# Reading a minibinder interface, mutant by mutant

Our target was a SPOR domain-containing protein from Actinomycetes.

Target sequence: MARLMHVTSPEVFRAIVTTSTDGRPDFVLIYGPFEDKRQASAAITRAKRDPQRWYYGDPKPTVTGTVQRAALVWEDVE

Starting minibinder: GSEVRRERLRLRRGGREVTLDARVQVLPNSIYIELINYDLSKKQLRFAQPVLQELSYHLGKTIYFYIPPAYEEEEDQ

In silico complex, binder last:
């Protein structure tokens, strides 16, 4: 459930997992945000090892992943 | 610019159906889908992904599918 989200870290991370199949548009999964970059890395590892990826494409897709960082800056609202 | 709209997406394949409650934005070359309600099981989420990939192929658009962190709560921990 995502209705209770609390972030105390000055930064958050997300995983970007791109499935590329020759001749077809990319399919992009975005996991997060997380307070710990290892959660984003684990999401990438899990996505690359999921057998259901092979089900997505014919020909065989290429799956790539990256972790992105975003700094949190709190400002007063005018 | 294209507006973000709240949609109920009925995804069907092989006689099965999953409904996503999502914020959706359709652009000329891409579709952004952000899940709103996270009541789906991991199995349902896994079912939805290839259906969305097939939709991407038919429309010729890249789909960006946002999966909130709550789905990581029952992982290998």
């Amino acid at each position: 459930m995502a209705r209770l989200m609390h972030v105390t870290s000055p930064e958050v991370f997300r995983a970007i997992v791109t499935t590329s199949t020759d001749g077809r548009p990319d399919f992009v999964l975005i996991y997060g945000p997380f307070e710990d970059k290892r959660q984003a890395s684990a999401a990438i590892t899990r996505a690359k090892r999921d057998p259901q990826r092979w089900y997505y494409g014919d020909p065989k897709p290429t799956v790539t992943g990256t972790v992105q960082r975003a700094a949190l800056v709190w400002e007063d609202v005018e | 610019g294209s507006e973000v709209r709240r949609e109920r997406l009925r995804l069907r394949r092989g006689g099965r159906e999953v409904t996503l409650d999502a914020r959706v934005q359709v652009l000329p070359n891409s579709i952004y889908i952000e899940l709103i309600n996270y009541d789906l099981s991991k199995k349902q989420l896994r079912f939805a992904q290839p259906v969305l990939q097939e939709l991407s192929y038919h429309l010729g658009k890249t789909i960006y599918f946002y999966i909130p962190p709550a789905y990581e709560e029952e992982e290998d921990q």

Every structure and outcome here came from a model's predictions, not from measurement.

## 1. Q49→S, I63→N and E73→M

What Q49→S, I63→N and E73→M did to predicted binding was weaken it severely. On the binder's fourth strand, I63 had rested against target F27 and paired its backbone with target V28. Asparagine kept the pairing but put a polar amide beside the aromatic ring, a plausible cost.

On the binder's helix, position 49 left target L29 for W54, while M73, in a loop, only grazed target Q39. We could not blame any one mutation, and the starting design remained the parent, our best so far.

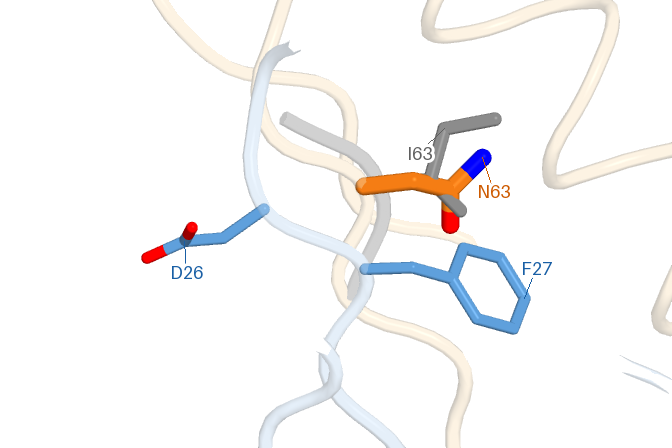
Here is I63→N beside target D26 and F27, with the old side chain gray, the new one orange and the target's residues blue. The close-ups each come from a single predicted structure, whose polar contacts are dashed; only those that persist from model to model count as bonds in the text.

## 2. P69→A

With P69→A, the binder was predicted to grip about as well as the parent. Just past the fourth strand, proline had lain against target G32, P33 and F34. Alanine gave up target P33 but, having the backbone NH that proline lacks, could hydrogen-bond to target G32. Perhaps gain and loss cancelled, and the parent stayed.

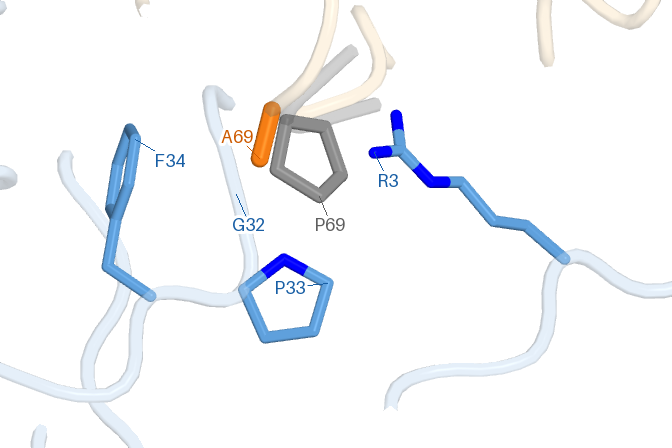
P69→A is shown with target R3, G32, P33 and F34.

## 3. Y66→I

Next came Y66→I, and modelled binding held steady. Both side chains leaned on target I30 from the fourth strand, so an aliphatic group apparently served as well as the ring. The mutation was not kept.

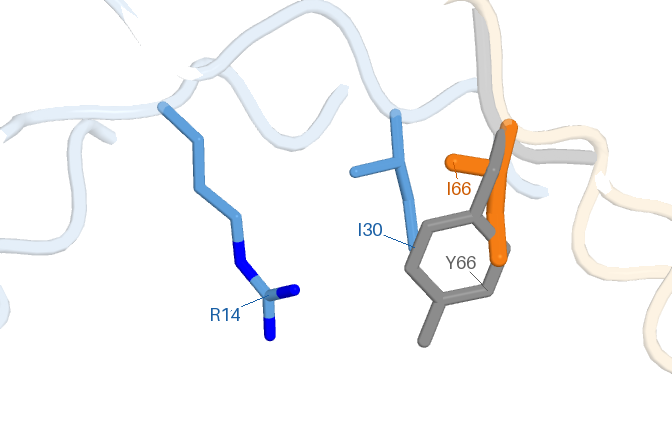
Y66→I appears beside target R14 and I30.

## 4. R13→D

For R13→D, predicted affinity was similar to the parent's, so it too was set aside. This position on the binder's first strand only brushed target Y55 with either residue, which may be why reversing its charge mattered so little.

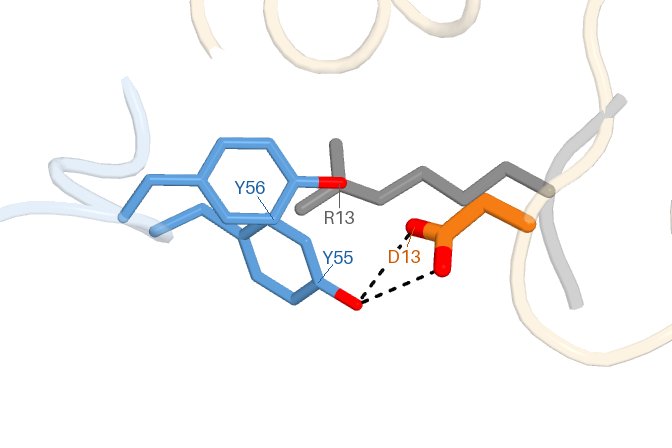
This view shows R13→D near target Y55 and Y56.

## 5. Y57→A

Evaluating Y57→A suggested no change in predicted binding. The helix tyrosine had touched target R24, and alanine still did. The large ring seemed dispensable in this parent, although removing it earned nothing and Y57 stayed.

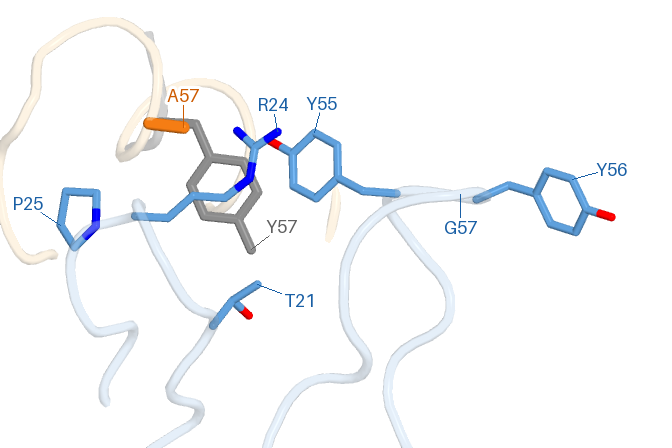
Y57→A is drawn among target residues including T21, R24, P25 and Y55.

## 6. R46→Q, T62→V and E75→S

The affinity of the R46→Q, T62→V and E75→S mutant was estimated to be close to the parent's. Binder position 46, on the helix, remained at the fringe of target D50 and Q52. On the fourth strand, valine, shaped much like threonine, preserved the contact with target D26.

Serine at loop position 75 gave up a salt bridge to target R46, suggesting that this pair was worth little, perhaps because binder E72 also engaged that arginine. None of the three went forward.

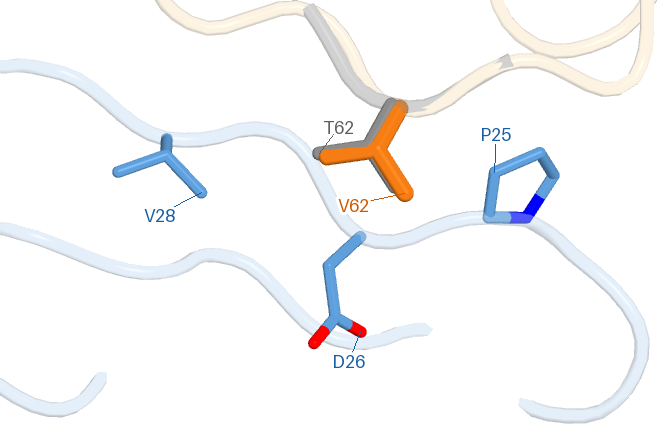
Here T62→V sits beside target P25, D26 and V28.

## 7. K61→E

What K61→E did to computed binding was leave it about where it was. Lysine and glutamate alike only skimmed target P25 from a binder loop, so charge seemed unimportant there. Elsewhere, binder Y38 lost touch with target M1, and binder F65 with target F27, at no evident cost. The parent was unchanged.

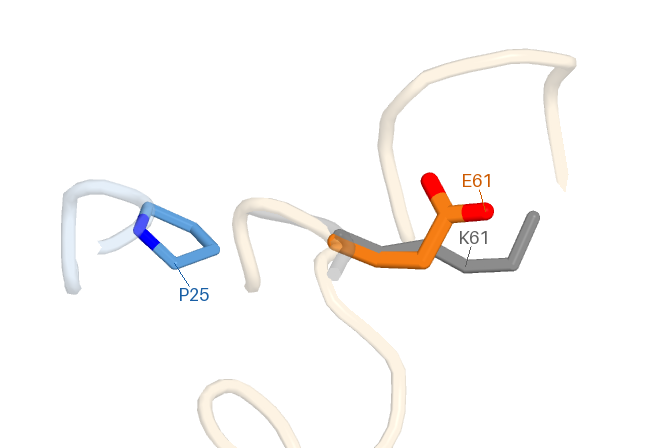
K61→E is shown next to target P25.

## 8. Q49→R, P50→D and P69→A

With Q49→R, P50→D and P69→A, the binder was predicted to grip better, and this mutant became the parent. Binder Q49 had touched target L29. Arginine also reached target F27 and Q52, and held target D50 through a salt bridge and a hydrogen bond to its backbone.

The binder's own P50 had made no lasting contact, whereas aspartate settled against target R53. An acid suits that positive neighbour, and removing a proline may also have relaxed the helix. Binder A69 again bonded to the backbone of target G32. Since P69→A alone had been neutral, the gain seemed to require at least one of the helix mutations.

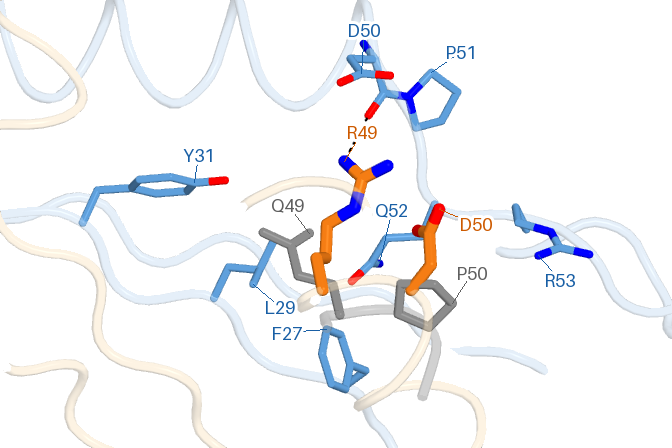
Q49→R and P50→D appear with target residues including F27, L29, D50, Q52 and R53.

## 9. R46→H, L52→E and Q53→E

Then came R46→H, L52→E and Q53→E, and modelled binding dropped. All three lay on the binder's helix. Histidine replaced a salt bridge to target D50 with a hydrogen bond. Both glutamates stayed against target F27, where a nonpolar ring would offer their charges little in return for lost water.

Binder E53 did gain a hydrogen bond to target Y55, but binder R49 lost its bond to the backbone of target D50. Any of the three mutations could have contributed, and all were discarded.

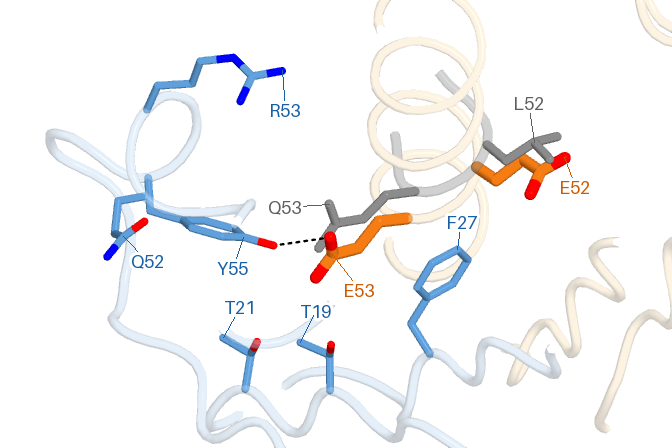
L52→E and Q53→E are drawn with target residues including F27, Q52, R53 and Y55.

## 10. R49→Q

For R49→Q, predicted affinity was higher than the parent's, making this the new parent. Restoring glutamine surrendered this position's salt bridge to target D50, kept the contact with target L29 and added a hydrogen bond to target Q52.

Now consider the neighbours. Binder R46 gained hydrogen bonds to the backbone of target D50 and P51, and binder Q53 reached target Y55. The shorter side chain may have let the helix seat better. So arginine at 49, for all its contacts, had not been needed for the earlier gain. P50→D and P69→A carried forward.

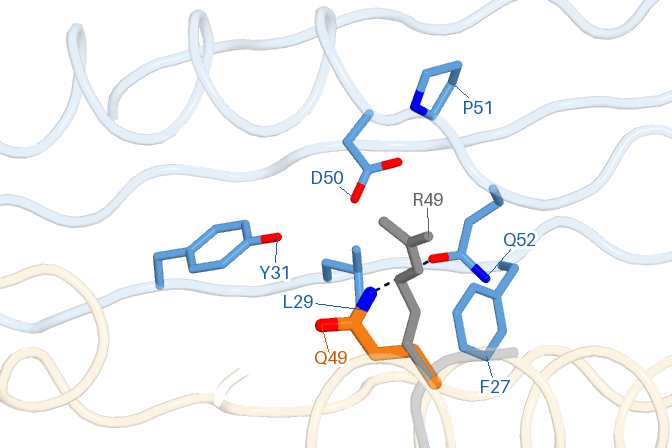
R49→Q is shown with target F27, L29, Y31, D50, P51 and Q52.

## 11. Q49→V, E54→W and A69→N

Evaluating Q49→V, E54→W and A69→N pointed to poorer predicted binding, so the parent stood. Valine touched target F27 and L29 but could not supply glutamine's hydrogen bond to target Q52. Farther along the helix, tryptophan lay against target Y55, which glutamate had hardly reached. In the loop, asparagine added a hydrogen bond to the backbone of target P33.

Meanwhile, binder D50 lost target R53. The new contacts may not have repaid a disturbed helix.

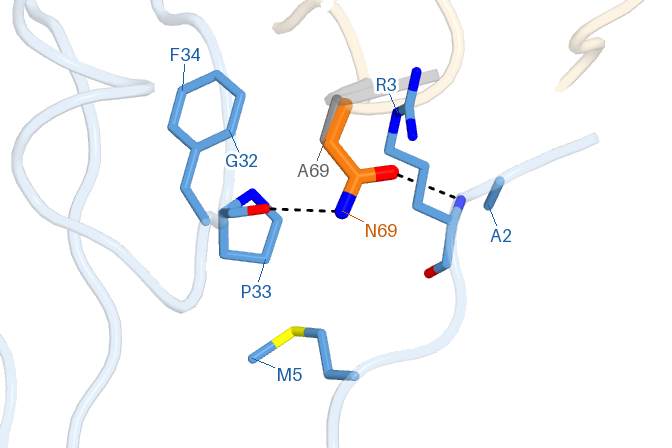
Here A69→N sits among target residues including G32, P33 and F34.

## 12. I67→L

The I67→L mutant's affinity was estimated to be far below the parent's, and isoleucine stayed. Both residues on the fourth strand paired with the backbone of target I30 and G32 and touched target Y31, so the local contacts did not explain the fall.

At a distance, binder Q49 lost its hydrogen bond to target Q52, and binder D50 parted from target R53. Isoleucine branches close to the backbone and favors strands, so moving that branch might have shifted how the whole binder sat.

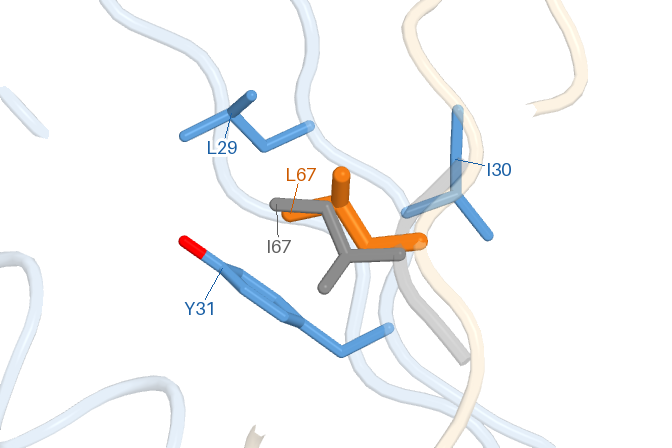
I67→L appears alongside target L29, I30 and Y31.

## 13. L52→V

What L52→V did to predicted binding was leave it much the same. Valine still met target F27 from the helix, suggesting that a smaller nonpolar side chain was enough. The parent kept its leucine.

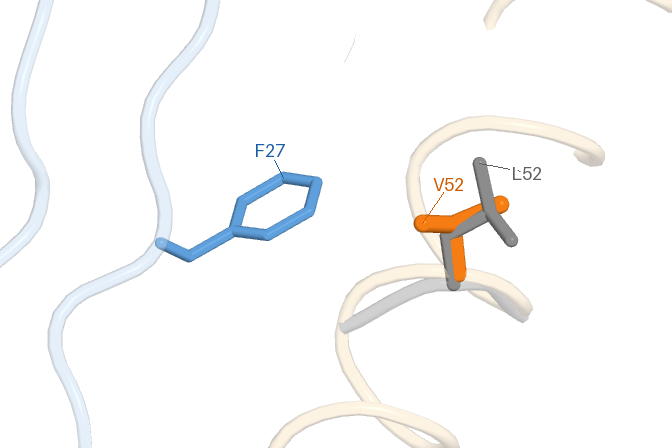
This view shows L52→V beside target F27.

## 14. R13→L, Q49→S and E72→Q

With R13→L, Q49→S and E72→Q, the binder's modelled grip was worse, and the mutant was dropped. Leucine removed a positive charge that had been close to target R53, seemingly a relief, but found no stable contact. Serine traded target L29 for F27 and bonded to target Q52 through its own backbone.

At binder loop position 72, glutamine left target Y31 and reduced the salt bridge with target R46 to a hydrogen bond. Either of these last two mutations was a plausible cause, but neither was tested alone.

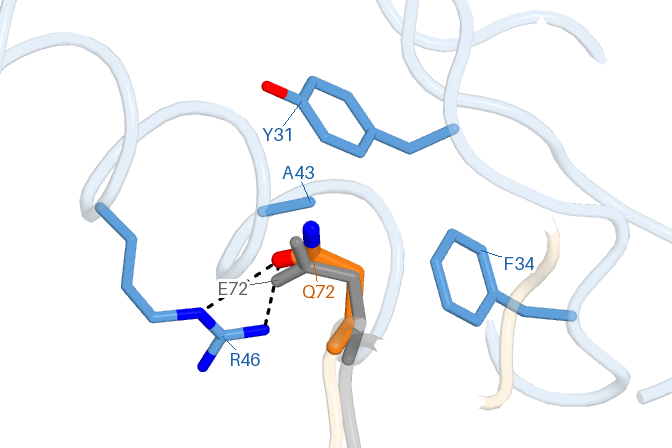
E72→Q is drawn with target Y31, F34, A43 and R46.

## 15. L52→Y, Y57→K and F65→Y

When L52→Y, Y57→K and F65→Y were tried, computed binding fell sharply. Binder Y52 put more bulk against target F27. Binder Y65 kept its strand pairing and its contact with target L29, and now met target F27 too, possibly crowding hydroxyl groups into a nonpolar patch.

Lysine lost tyrosine's contacts with target P25 and Y55 and brought a like charge beside target R24. Binder D50 also lost target R53. Crowding and repulsion could not be separated, and the parent stayed.

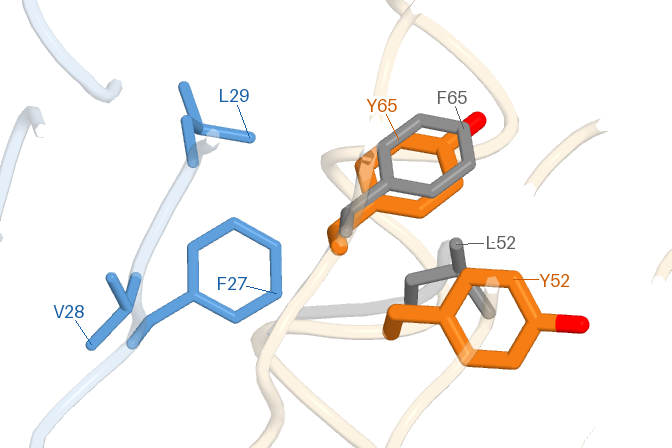
L52→Y and F65→Y are shown with target F27, V28 and L29.

## 16. A69→F

For A69→F, predicted affinity was lower than the parent's, so alanine remained. The backbone bond to target G32 survived, and phenylalanine reached target M5 and P33 as well as F34. However, binder E72 lost its contacts with target Y31 and A43. The ring may have won its place by displacing the rest of the loop.

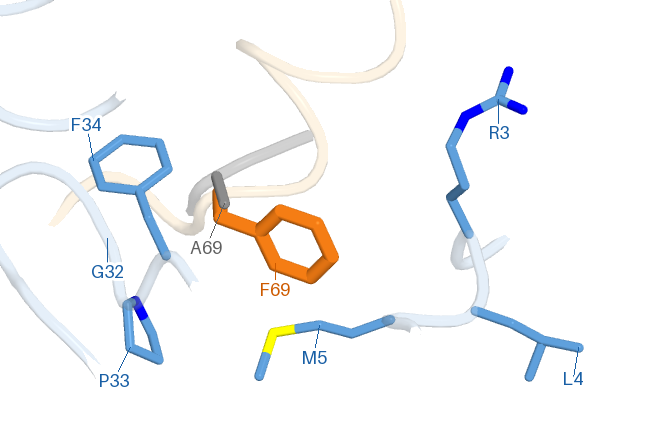
A69→F appears among target residues including M5, G32, P33 and F34.

## 17. F65→W, E73→Q and E74→L

Evaluating F65→W, E73→Q and E74→L suggested far poorer predicted binding, and none was kept. In the binder's loop, two glutamates that had scarcely engaged the target gave way to Q73, whose backbone bonded to target R46, and L74, which touched target Q39.

Tryptophan kept the strand pairing and met target F27 as well as L29, but binder Q49 lost target L29 and binder D50 lost target R53. The larger ring may have nudged the helix aside, although this mutant did not isolate it.

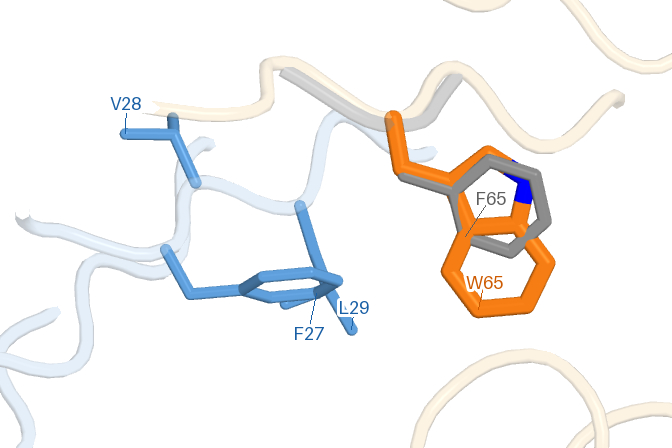
Here F65→W lies beside target F27, V28 and L29.

## What this target wants from a binder

The best design was mutant 10: GSEVRRERLRLRRGGREVTLDARVQVLPNSIYIELINYDLSKKQLRFAQDVLQELSYHLGKTIYFYIPAAYEEEEDQ

It differed from the start only by P50→D and P69→A, yet was predicted to bind far better, with a confidently modelled interface. Because P69→A alone changed little, the evidence pointed to P50→D, by itself or in partnership with it.

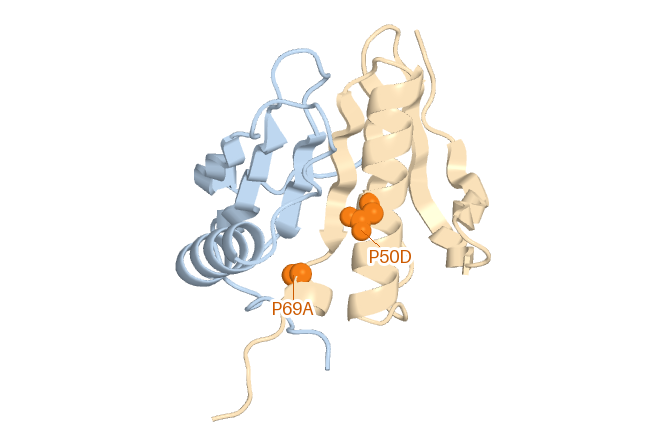
The final complex shows the target in pale blue and the binder in pale orange, with side chains that differ from the start as orange spheres.

So what did the predictions favor? First, they favored a binder strand whose backbone, through I63, F65 and I67, paired with target V28, I30 and G32, and whose nonpolar side chains covered target F27, L29 and Y31. Shape mattered: even leucine at binder position 67 was very costly. A polar residue at 63 and larger rings at 65 accompanied large losses, though always alongside other mutations. Just beyond the strand, position 69 did better with alanine than with phenylalanine.

Second, they favored a helix with aspartate at 50 against target R53, glutamine at 49 between target L29 and Q52, and leucine or valine at 52 against target F27. The best design also paired binder R46 with target D50, and binder loop residue E72 with target R46, although neither salt bridge was tested alone.

Binder positions 13, 57, 61 and 66 tolerated the single mutations tried in the starting design. The predictions argued for caution with charge or extra bulk around target F27, and against buying a new contact at the expense of those its neighbours already made.